# Changing a nanobody against a sigma-70 domain protein

The target is an RNA polymerase sigma-70 domain-containing protein from Bacillaceae.

Target sequence: MQSLNYEDQALWARWKEWKDPAAGDDLMRRYMPLVTYHVGRISIGLPKSVHKEDLISLGMLGLYDALEKFDPGRDLKFDTYASFRIRGAIIDGLRKEDWLPRTSREKKKK

Starting nanobody, numbered sequentially along the chain: QVQLVESGGGVVQTGDSLMLSCTVSGHVPNPNGVGWFRQTPRKQREFVAAIETYYGEPIYGNSVKGRFTVSRDNAKNMVYLRMNSLKPEDTAVYFCAVITLSDGDDDADGWSAYWGQGTQVTVSS

In silico complex, binder last:
Amino acid sequence: MQSLNYEDQALWARWKEWKDPAAGDDLMRRYMPLVTYHVGRISIGLPKSVHKEDLISLGMLGLYDALEKFDPGRDLKFDTYASFRIRGAIIDGLRKEDWLPRTSREKKKK
Amino acid sequence: QVQLVESGGGVVQTGDSLMLSCTVSGHVPNPNGVGWFRQTPRKQREFVAAIETYYGEPIYGNSVKGRFTVSRDNAKNMVYLRMNSLKPEDTAVYFCAVITLSDGDDDADGWSAYWGQGTQVTVSS
Repeated sequence: MQSLNYEDQALWARWKEWKDPAAGDDLMRRYMPLVTYHVGRISIGLPKSVHKEDLISLGMLGLYDALEKFDPGRDLKFDTYASFRIRGAIIDGLRKEDWLPRTSREKKKK
Repeated sequence: QVQLVESGGGVVQTGDSLMLSCTVSGHVPNPNGVGWFRQTPRKQREFVAAIETYYGEPIYGNSVKGRFTVSRDNAKNMVYLRMNSLKPEDTAVYFCAVITLSDGDDDADGWSAYWGQGTQVTVSS
């Protein structure tokens, strides 16, 4: 859960208004547990040959994308929005590497 | 044309359970989630719960975690919200939604949704 107290508002303002690199780094560190959570959930259904480090790297790209695109004026809280972005990035990466289960009829990205 | 039709709303008592249903018909290109938001007259619309579309993983808003369960029946094109231990604070119009993430520079918001018409849930003390 994202708790928006006054310190959080200042951190987000530094990032969104000023693109302060230190604020971006702090936000990435603050939400890193969300990446590891979703990696853990997705990895349950994957072969052991798929390394968690690769999934974490994909999830971190998703988290950064969420930081760039998040609009705090909308009706999703950041942790919910980031969850969709993190999972999406992991799934897209898995499709690109052809590691996804064969139960889907979706076309793979390459 | 995407159509989302909610059902199952009503008036219940504090502590009751209620199950909402949503029929999702039509085609949504590349959906990222399907689920539920709620709206009270005084607040911005709030995310409740959704099923991530590829693996079927549930995602919950913090205010409902542990009390509500979202689920999906792909064969029937249905998504459900089971609400347990209802409180007066849960009184709202509940909307079914299909959530899509957008890519590209021309989308300032980063996501969009297709919305149902909503179903009223009222929890009396």

Every structure and outcome here is a computed prediction, not a laboratory measurement.

## Round 1: N32I + L101D

The binder's Asn32, in CDR1, grazes target Phe84, while its Leu101, in CDR3, packs against target Tyr81, Phe84 and Arg85. With both changed, the modelled interface deteriorates sharply, and no reliable binding arrangement emerges. Placing a charge against aromatic rings is a plausible cause, although the two changes are not separated.

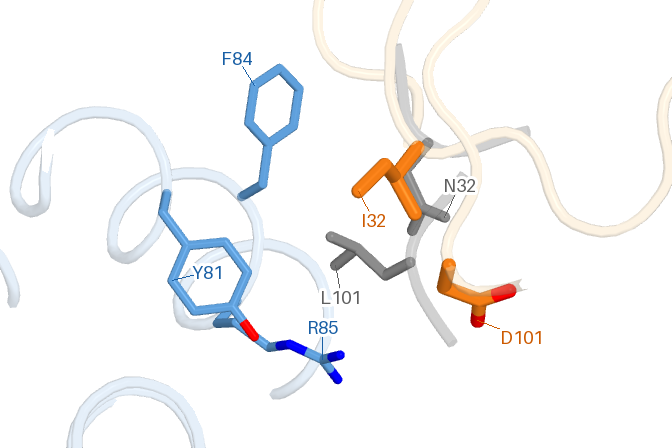
N32I + L101D near target Tyr81, Phe84 and Arg85, with old side chains gray, new ones orange and target residues blue. Here and below, any dashes link polar atoms that lie close in one sampled model; some don't hold up in repeat predictions, and the text doesn't count them.

## Round 2: D103S

Asp103, in the binder's CDR3, forms a salt bridge with target Arg85 but also lies near the like-charged target Asp65. The prediction is essentially unchanged. Serine makes no lasting contact and the binder shifts, so the lost attraction and the relieved repulsion may cancel. The starting design remains the current lead.

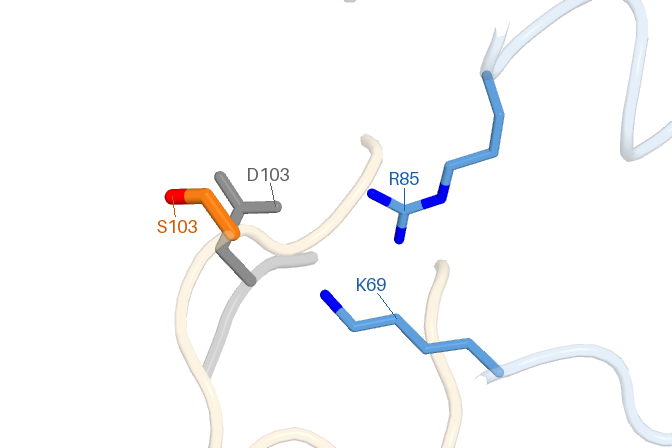
D103S with target Lys69 and Arg85.

## Round 3: L101F + D109N

Binder Leu101 lies against target Tyr81, Phe84 and Arg85. Further along CDR3, Asp109 pairs with target Arg74, close to the negative charge of target Asp71. The variant comes out ahead in the prediction and becomes the current lead.

Phe101 only brushes target Arg85 and Asp92, and Asn109 only brushes Arg74. The binder repositions, bringing its Trp111 onto target Phe84. That packing or the relief of repulsion may help, but neither change can take sole credit.

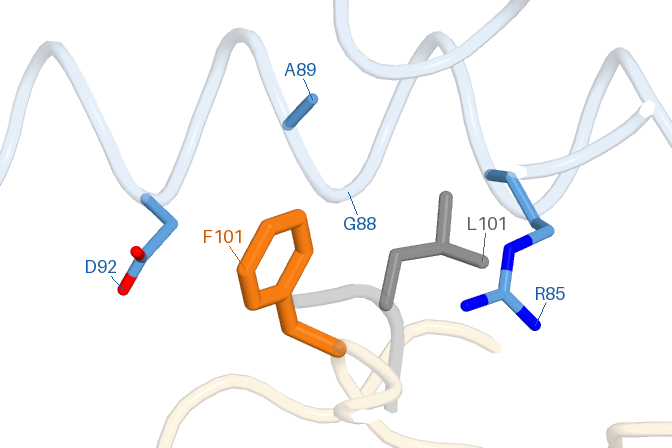
L101F with target Arg85, Gly88, Ala89 and Asp92.

## Round 4: G104R

Gly104, in the binder's CDR3, makes only glancing contact with target Lys69. The change is predicted to strengthen binding and is carried forward.

The arginine finds no steady partner. Instead the binder shifts, so that its Asn30 meets target Ile91, its Asn32 hydrogen-bonds to target Arg87 and its Ser102 meets target Gly88. The benefit is probably indirect, perhaps from reshaping a loop rich in aspartate.

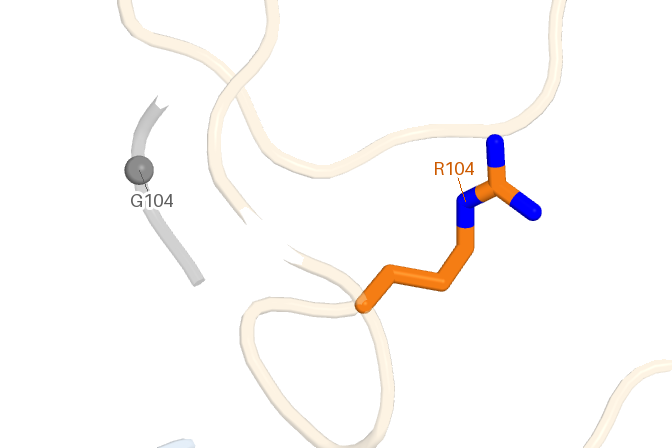
G104R in the binder.

## Round 5: E57W + G110M

In the current lead, Glu57 of CDR2 has no persistent target contact, and Gly110 of CDR3 hydrogen-bonds through its backbone to target Tyr81. The pair is predicted to destabilize the complex severely. The model cannot place the binder with confidence, and either larger side chain could be responsible.

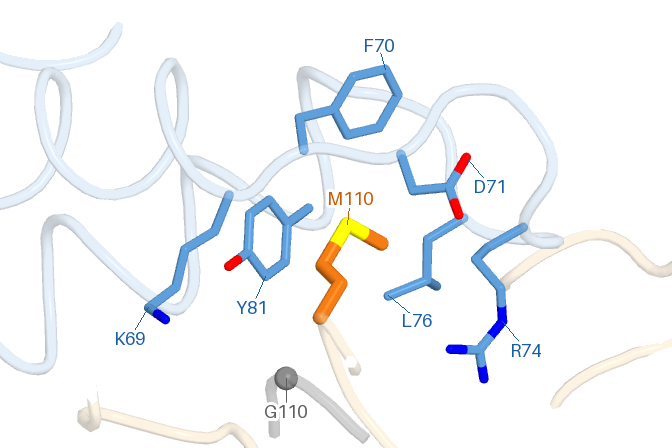
G110M with target Lys69, Phe70, Asp71, Arg74, Leu76 and Tyr81.

## Round 6: G110M

Only the binder's Gly110, with its backbone bond to target Tyr81, changes here. The variant falls far behind in the prediction, again without a dependable placement. With the rest of the binder as it stands, there may be no room for a long side chain at this position.

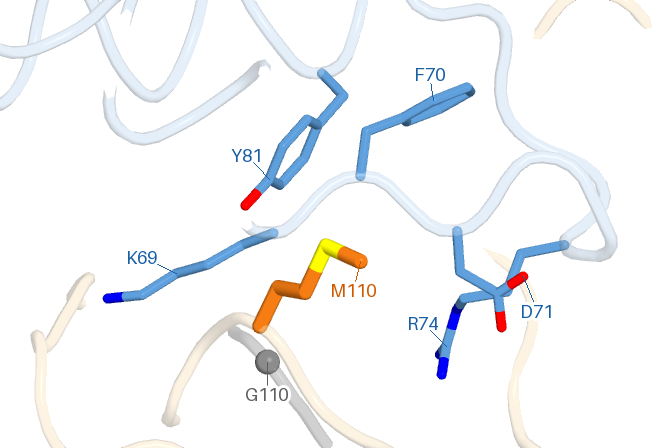
G110M with target Lys69, Phe70, Asp71, Arg74 and Tyr81.

## Round 7: E57W

Binder Glu57, which holds no steady target contact, now changes on its own. The modelled interface deteriorates greatly, leaving no trustworthy arrangement. The contacts do not explain this, but each half of round 5 is evidently harmful by itself in this lead.

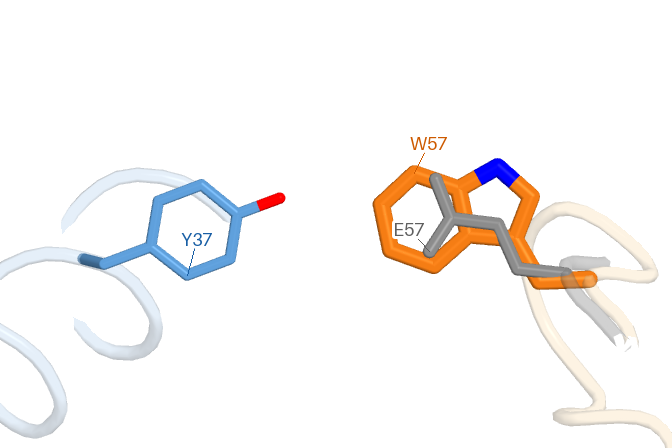
E57W near target Tyr37.

## Round 8: N32H + G33P

In the binder's CDR1, Asn32 rests on target Phe84 and hydrogen-bonds to that residue's backbone and to target Arg87. Its neighbour Gly33 grazes Phe84. These changes are predicted to weaken binding greatly.

The binder docks differently, with Pro33 on target Phe84 and His32 lacking a stable partner. Both the lost hydrogen bonds and the rigid proline backbone could contribute.

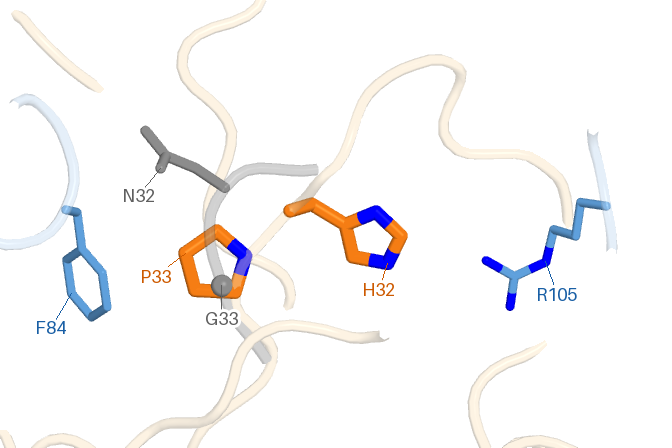
N32H + G33P with target Phe84 and Arg105.

## Round 9: A108D

Ala108, in the binder's CDR3, has no lasting contact with the target. With aspartate there, the design comes out far behind in the prediction. The new residue has no partner either, yet the binder shifts and its Asn30 and Asn32 lose contacts with target Ile91 and Phe84. Extra negative charge may distort this already acidic loop.

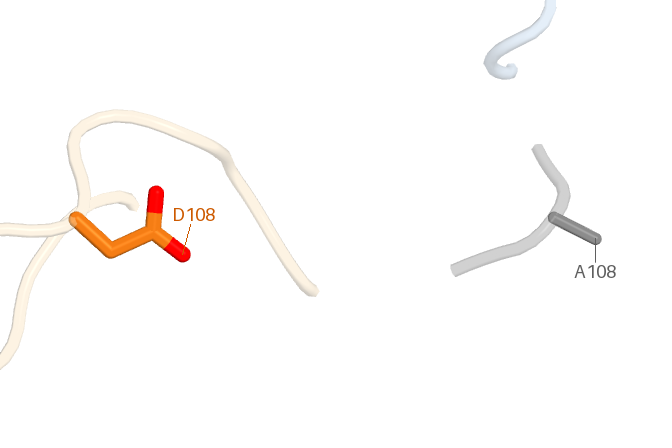
A108D in the binder.

## Round 10: N32G + F101V

Binder Asn32 hydrogen-bonds to target Arg87 and the Phe84 backbone, while binder Phe101 now packs against Phe84 and Arg85. A steep deterioration of the modelled interface follows, with no convincing docking. Shrinking both side chains probably leaves too little contact around target Phe84, though their individual shares are unknown.

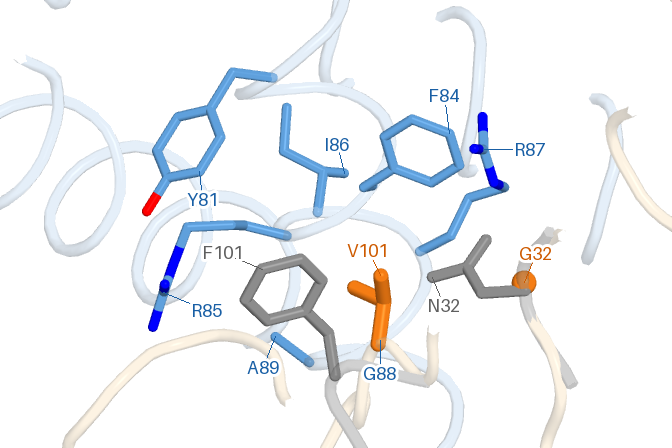
N32G + F101V near target Tyr81, Phe84, Arg85 and Arg87.

## Round 11: D106W

Asp106, in the binder's CDR3, forms salt bridges with target Lys69 and Arg85. Replacing it is predicted to destabilize the complex greatly. Tryptophan finds no steady contact, and the binder slips, losing contacts made by its Asn30, Asn32 and Ser102. The acid likely anchors the loop to this positive patch.

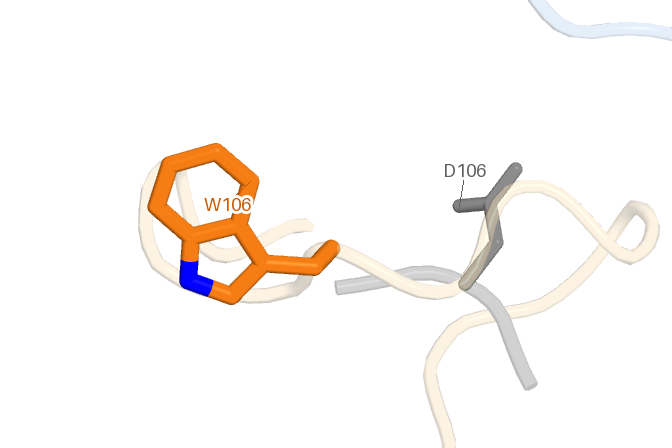
D106W in the binder.

## Round 12: F101L

This change restores the binder's original leucine where Phe101 lies on target Phe84 and Arg85. The variant comes out behind in the prediction. Leucine contacts target Gly88 and Ile91 instead, and binder Asn32 stops packing on Phe84. This isolated change supports phenylalanine here, perhaps because its broad ring better covers the neighbouring aromatic and arginine side chains.

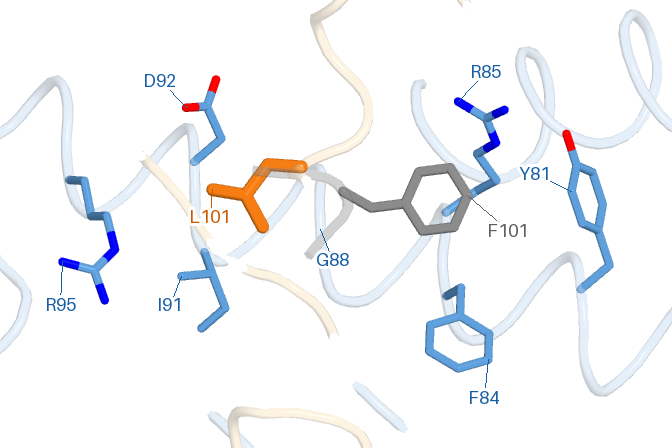
F101L with target Phe84, Arg85, Gly88 and Ile91.

## Round 13: I59K + I99L

The binder's Ile59, in CDR2, touches target Thr80 and Phe84, and its Ile99, in CDR3, also touches Phe84. The modelled interface deteriorates. Both replacements keep those partners, but binder Ser102 loses target Gly88 and Asp92. Lysine's charge may suit the aromatic surface poorly, or leucine's different branching may disturb the fit.

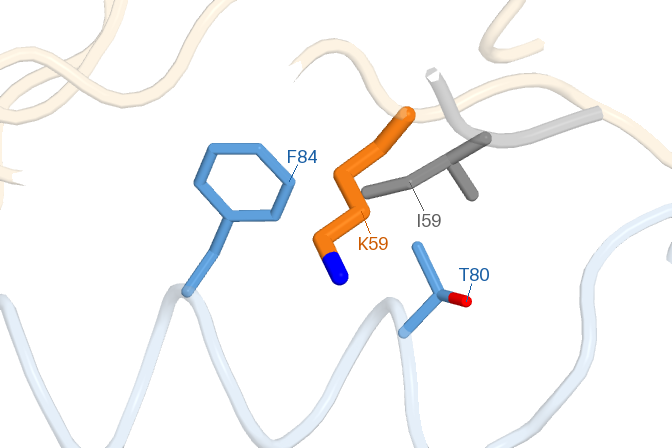
I59K with target Thr80 and Phe84.

## Round 14: Y55G + I99D

Tyr55, in the binder's CDR2, packs against target Tyr37, His38, Arg41 and Arg87 and hydrogen-bonds to His38. Binder Ile99 sits on target Phe84. Much weaker binding is predicted for the pair.

Gly55 has no steady contact, Asp99 pairs with target Arg85, and the shifted binder loses the hydrogen bonds of its Asn32. The new salt bridge apparently cannot repay these losses.

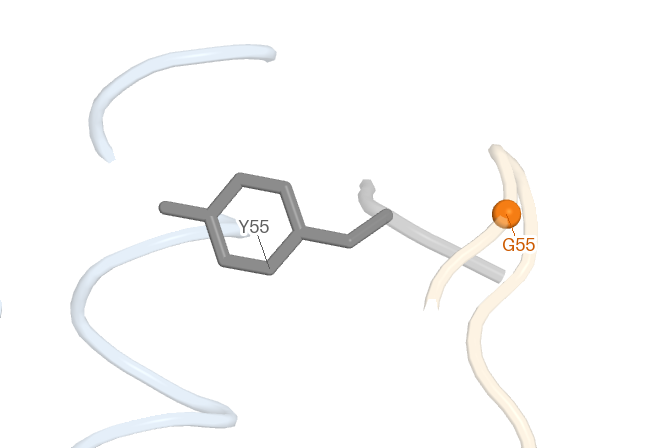
Y55G in the binder.

## Round 15: F101K

The binder's Phe101, packed on target Phe84 and Arg85, becomes lysine. The prediction puts this variant far behind and offers no reliable arrangement. Lysine gives up the ring and would bring a positive charge near target Arg85. Together with round 1, this suggests that the site disfavors either charge.

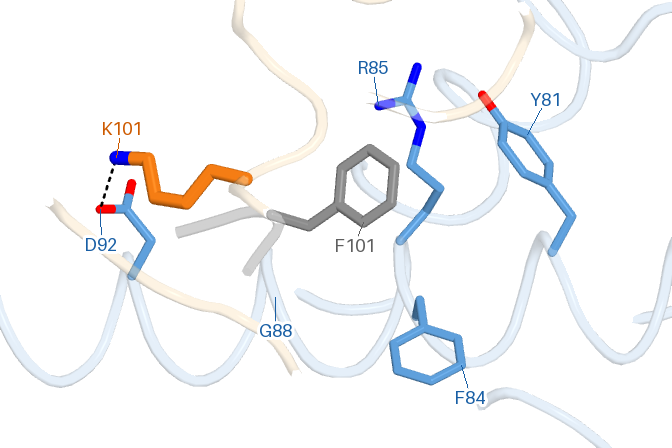
F101K with target Tyr81, Phe84, Arg85, Gly88 and Asp92.

## Round 16: D106Y

Tyrosine replaces binder Asp106, the salt-bridge partner of target Lys69 and Arg85. The change is predicted to weaken binding, though less than tryptophan does. Tyr106 packs against both basic residues and hydrogen-bonds to Arg85, while binder Asn32 loses target Phe84 and Arg87. A neutral polar ring seems only a partial substitute for the negative charge.

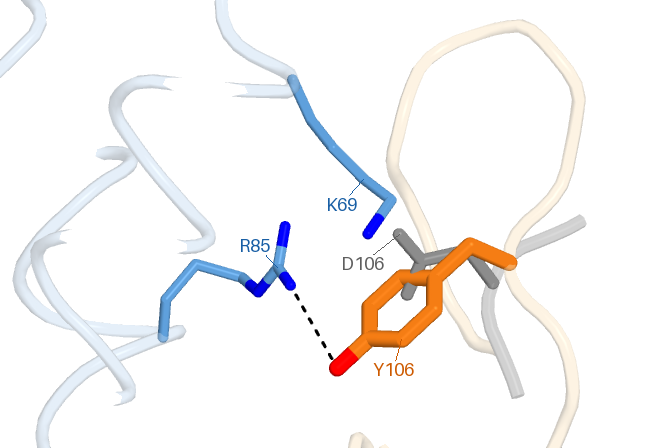
D106Y with target Lys69 and Arg85.

## Round 17: Y55L + F101L + R104P

Binder Tyr55 contacts target Tyr37, His38, Arg41 and Arg87, binder Phe101 contacts target Phe84 and Arg85, and binder Arg104 has no steady partner. The modelled interface deteriorates badly.

Leu55 retains only target Arg41, Leu101 stays on Phe84 and Arg85, and Pro104 grazes Lys69 and Arg85. F101L is unfavorable alone and proline may constrain CDR3, so this says little about Y55L itself.

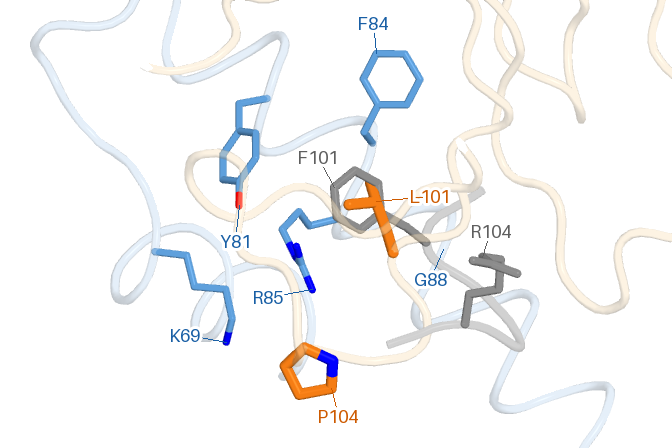
F101L + R104P with target Lys69, Tyr81, Phe84 and Arg85.

## Round 18: Y55T + I99L

The binder's Tyr55 spans target Tyr37, His38, Arg41 and Arg87, and its Ile99 meets target Phe84. These changes are predicted to destabilize the complex. Leu99 stays on Phe84, but Thr55 scarcely reaches Arg41, and binder Asn32 loses its hydrogen bonds as the binder moves. Threonine may be too short, although I99L, shared with round 13, could also be responsible.

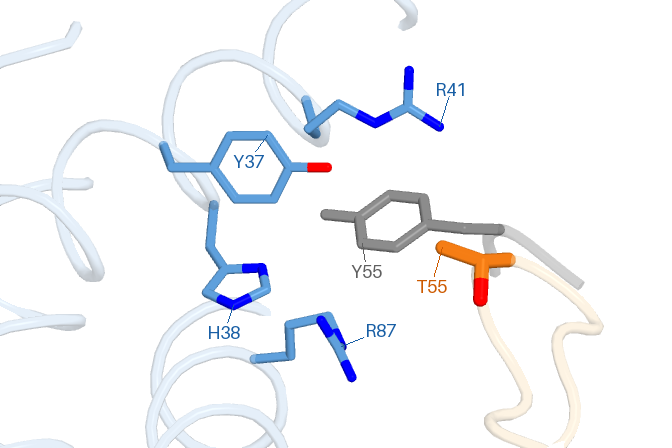
Y55T with target Tyr37, His38, Arg41 and Arg87.

## Round 19: Y55L + I59F + G110M

In the binder, Tyr55 lies against target Tyr37, His38, Arg41 and Arg87, Ile59 touches target Thr80 and Phe84, and the Gly110 backbone bonds to target Tyr81. The combination is predicted to strengthen binding greatly and becomes the current lead.

Leu55 packs on target Arg41 and Arg87, and Phe59 covers Thr80, Ser83 and Phe84. Met110 nestles among target Phe70, Asp71, Arg74 and Tyr81, with backbone hydrogen bonds to Tyr81 and Arg85. The binder shifts, bringing its Pro31 against target Arg95.

G110M alone is strongly unfavorable, so its effect depends on its companions. The CDR2 changes may reposition the binder enough for methionine to fit, but their separate contributions are unknown.

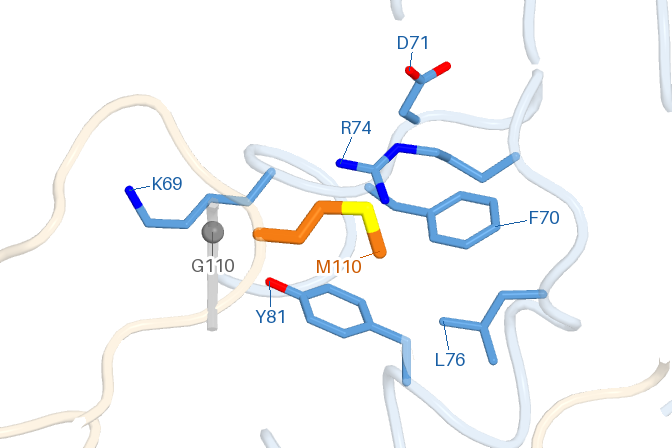
G110M with target Lys69, Phe70, Asp71, Arg74, Leu76 and Tyr81.

## The resulting design

The round 19 variant is the best overall, with a confidently modelled interface that comes out far ahead of the start. It carries Y55L + I59F + L101F + G104R + D109N + G110M.

Final sequence: QVQLVESGGGVVQTGDSLMLSCTVSGHVPNPNGVGWFRQTPRKQREFVAAIETYLGEPFYGNSVKGRFTVSRDNAKNMVYLRMNSLKPEDTAVYFCAVITFSDRDDDANMWSAYWGQGTQVTVSS

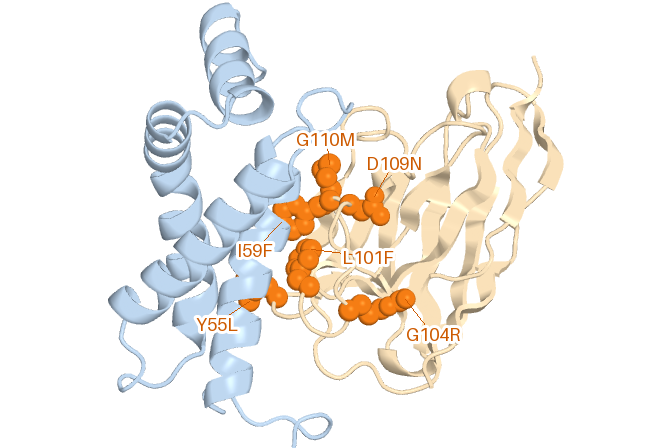
The whole final complex, with the target pale blue, the binder pale orange and side chains that differ from the start as orange spheres.

## What this target wants from a binder

The predictions favor a hydrophobic cluster around target Phe84, supplied by binder Phe47, Ala50, Phe59, Ile99, Phe101 and Trp111. Phenylalanine at 101 has the most direct support. Methionine at binder position 110 extends the packing toward target Phe70 and Tyr81, but is favored only alongside Leu55 and Phe59. Binder Tyr54 covers another hydrophobic patch, formed by target Ile42, Ile91 and Leu100.

Around this core, the predictions favor complementary polar groups. Binder Glu52 and Glu57 pair with target Arg87, and Glu57 also with Arg41, while binder Asn32 and Ser102 hydrogen-bond to target Asp92. In CDR3, aspartate is preferred to an aromatic residue at 106, and arginine to glycine at 104, although neither is among the final model's steady contacts.

They disfavor lysine at binder position 101, tryptophan at 57 and aspartate at 108. Combinations that put a charge into the hydrophobic cluster, replace Asn32 or shrink residue 55 to glycine or threonine also fare poorly. A residue without target contacts is therefore not necessarily free to vary, and a change that is unfavorable alone may still suit a different set of neighbours.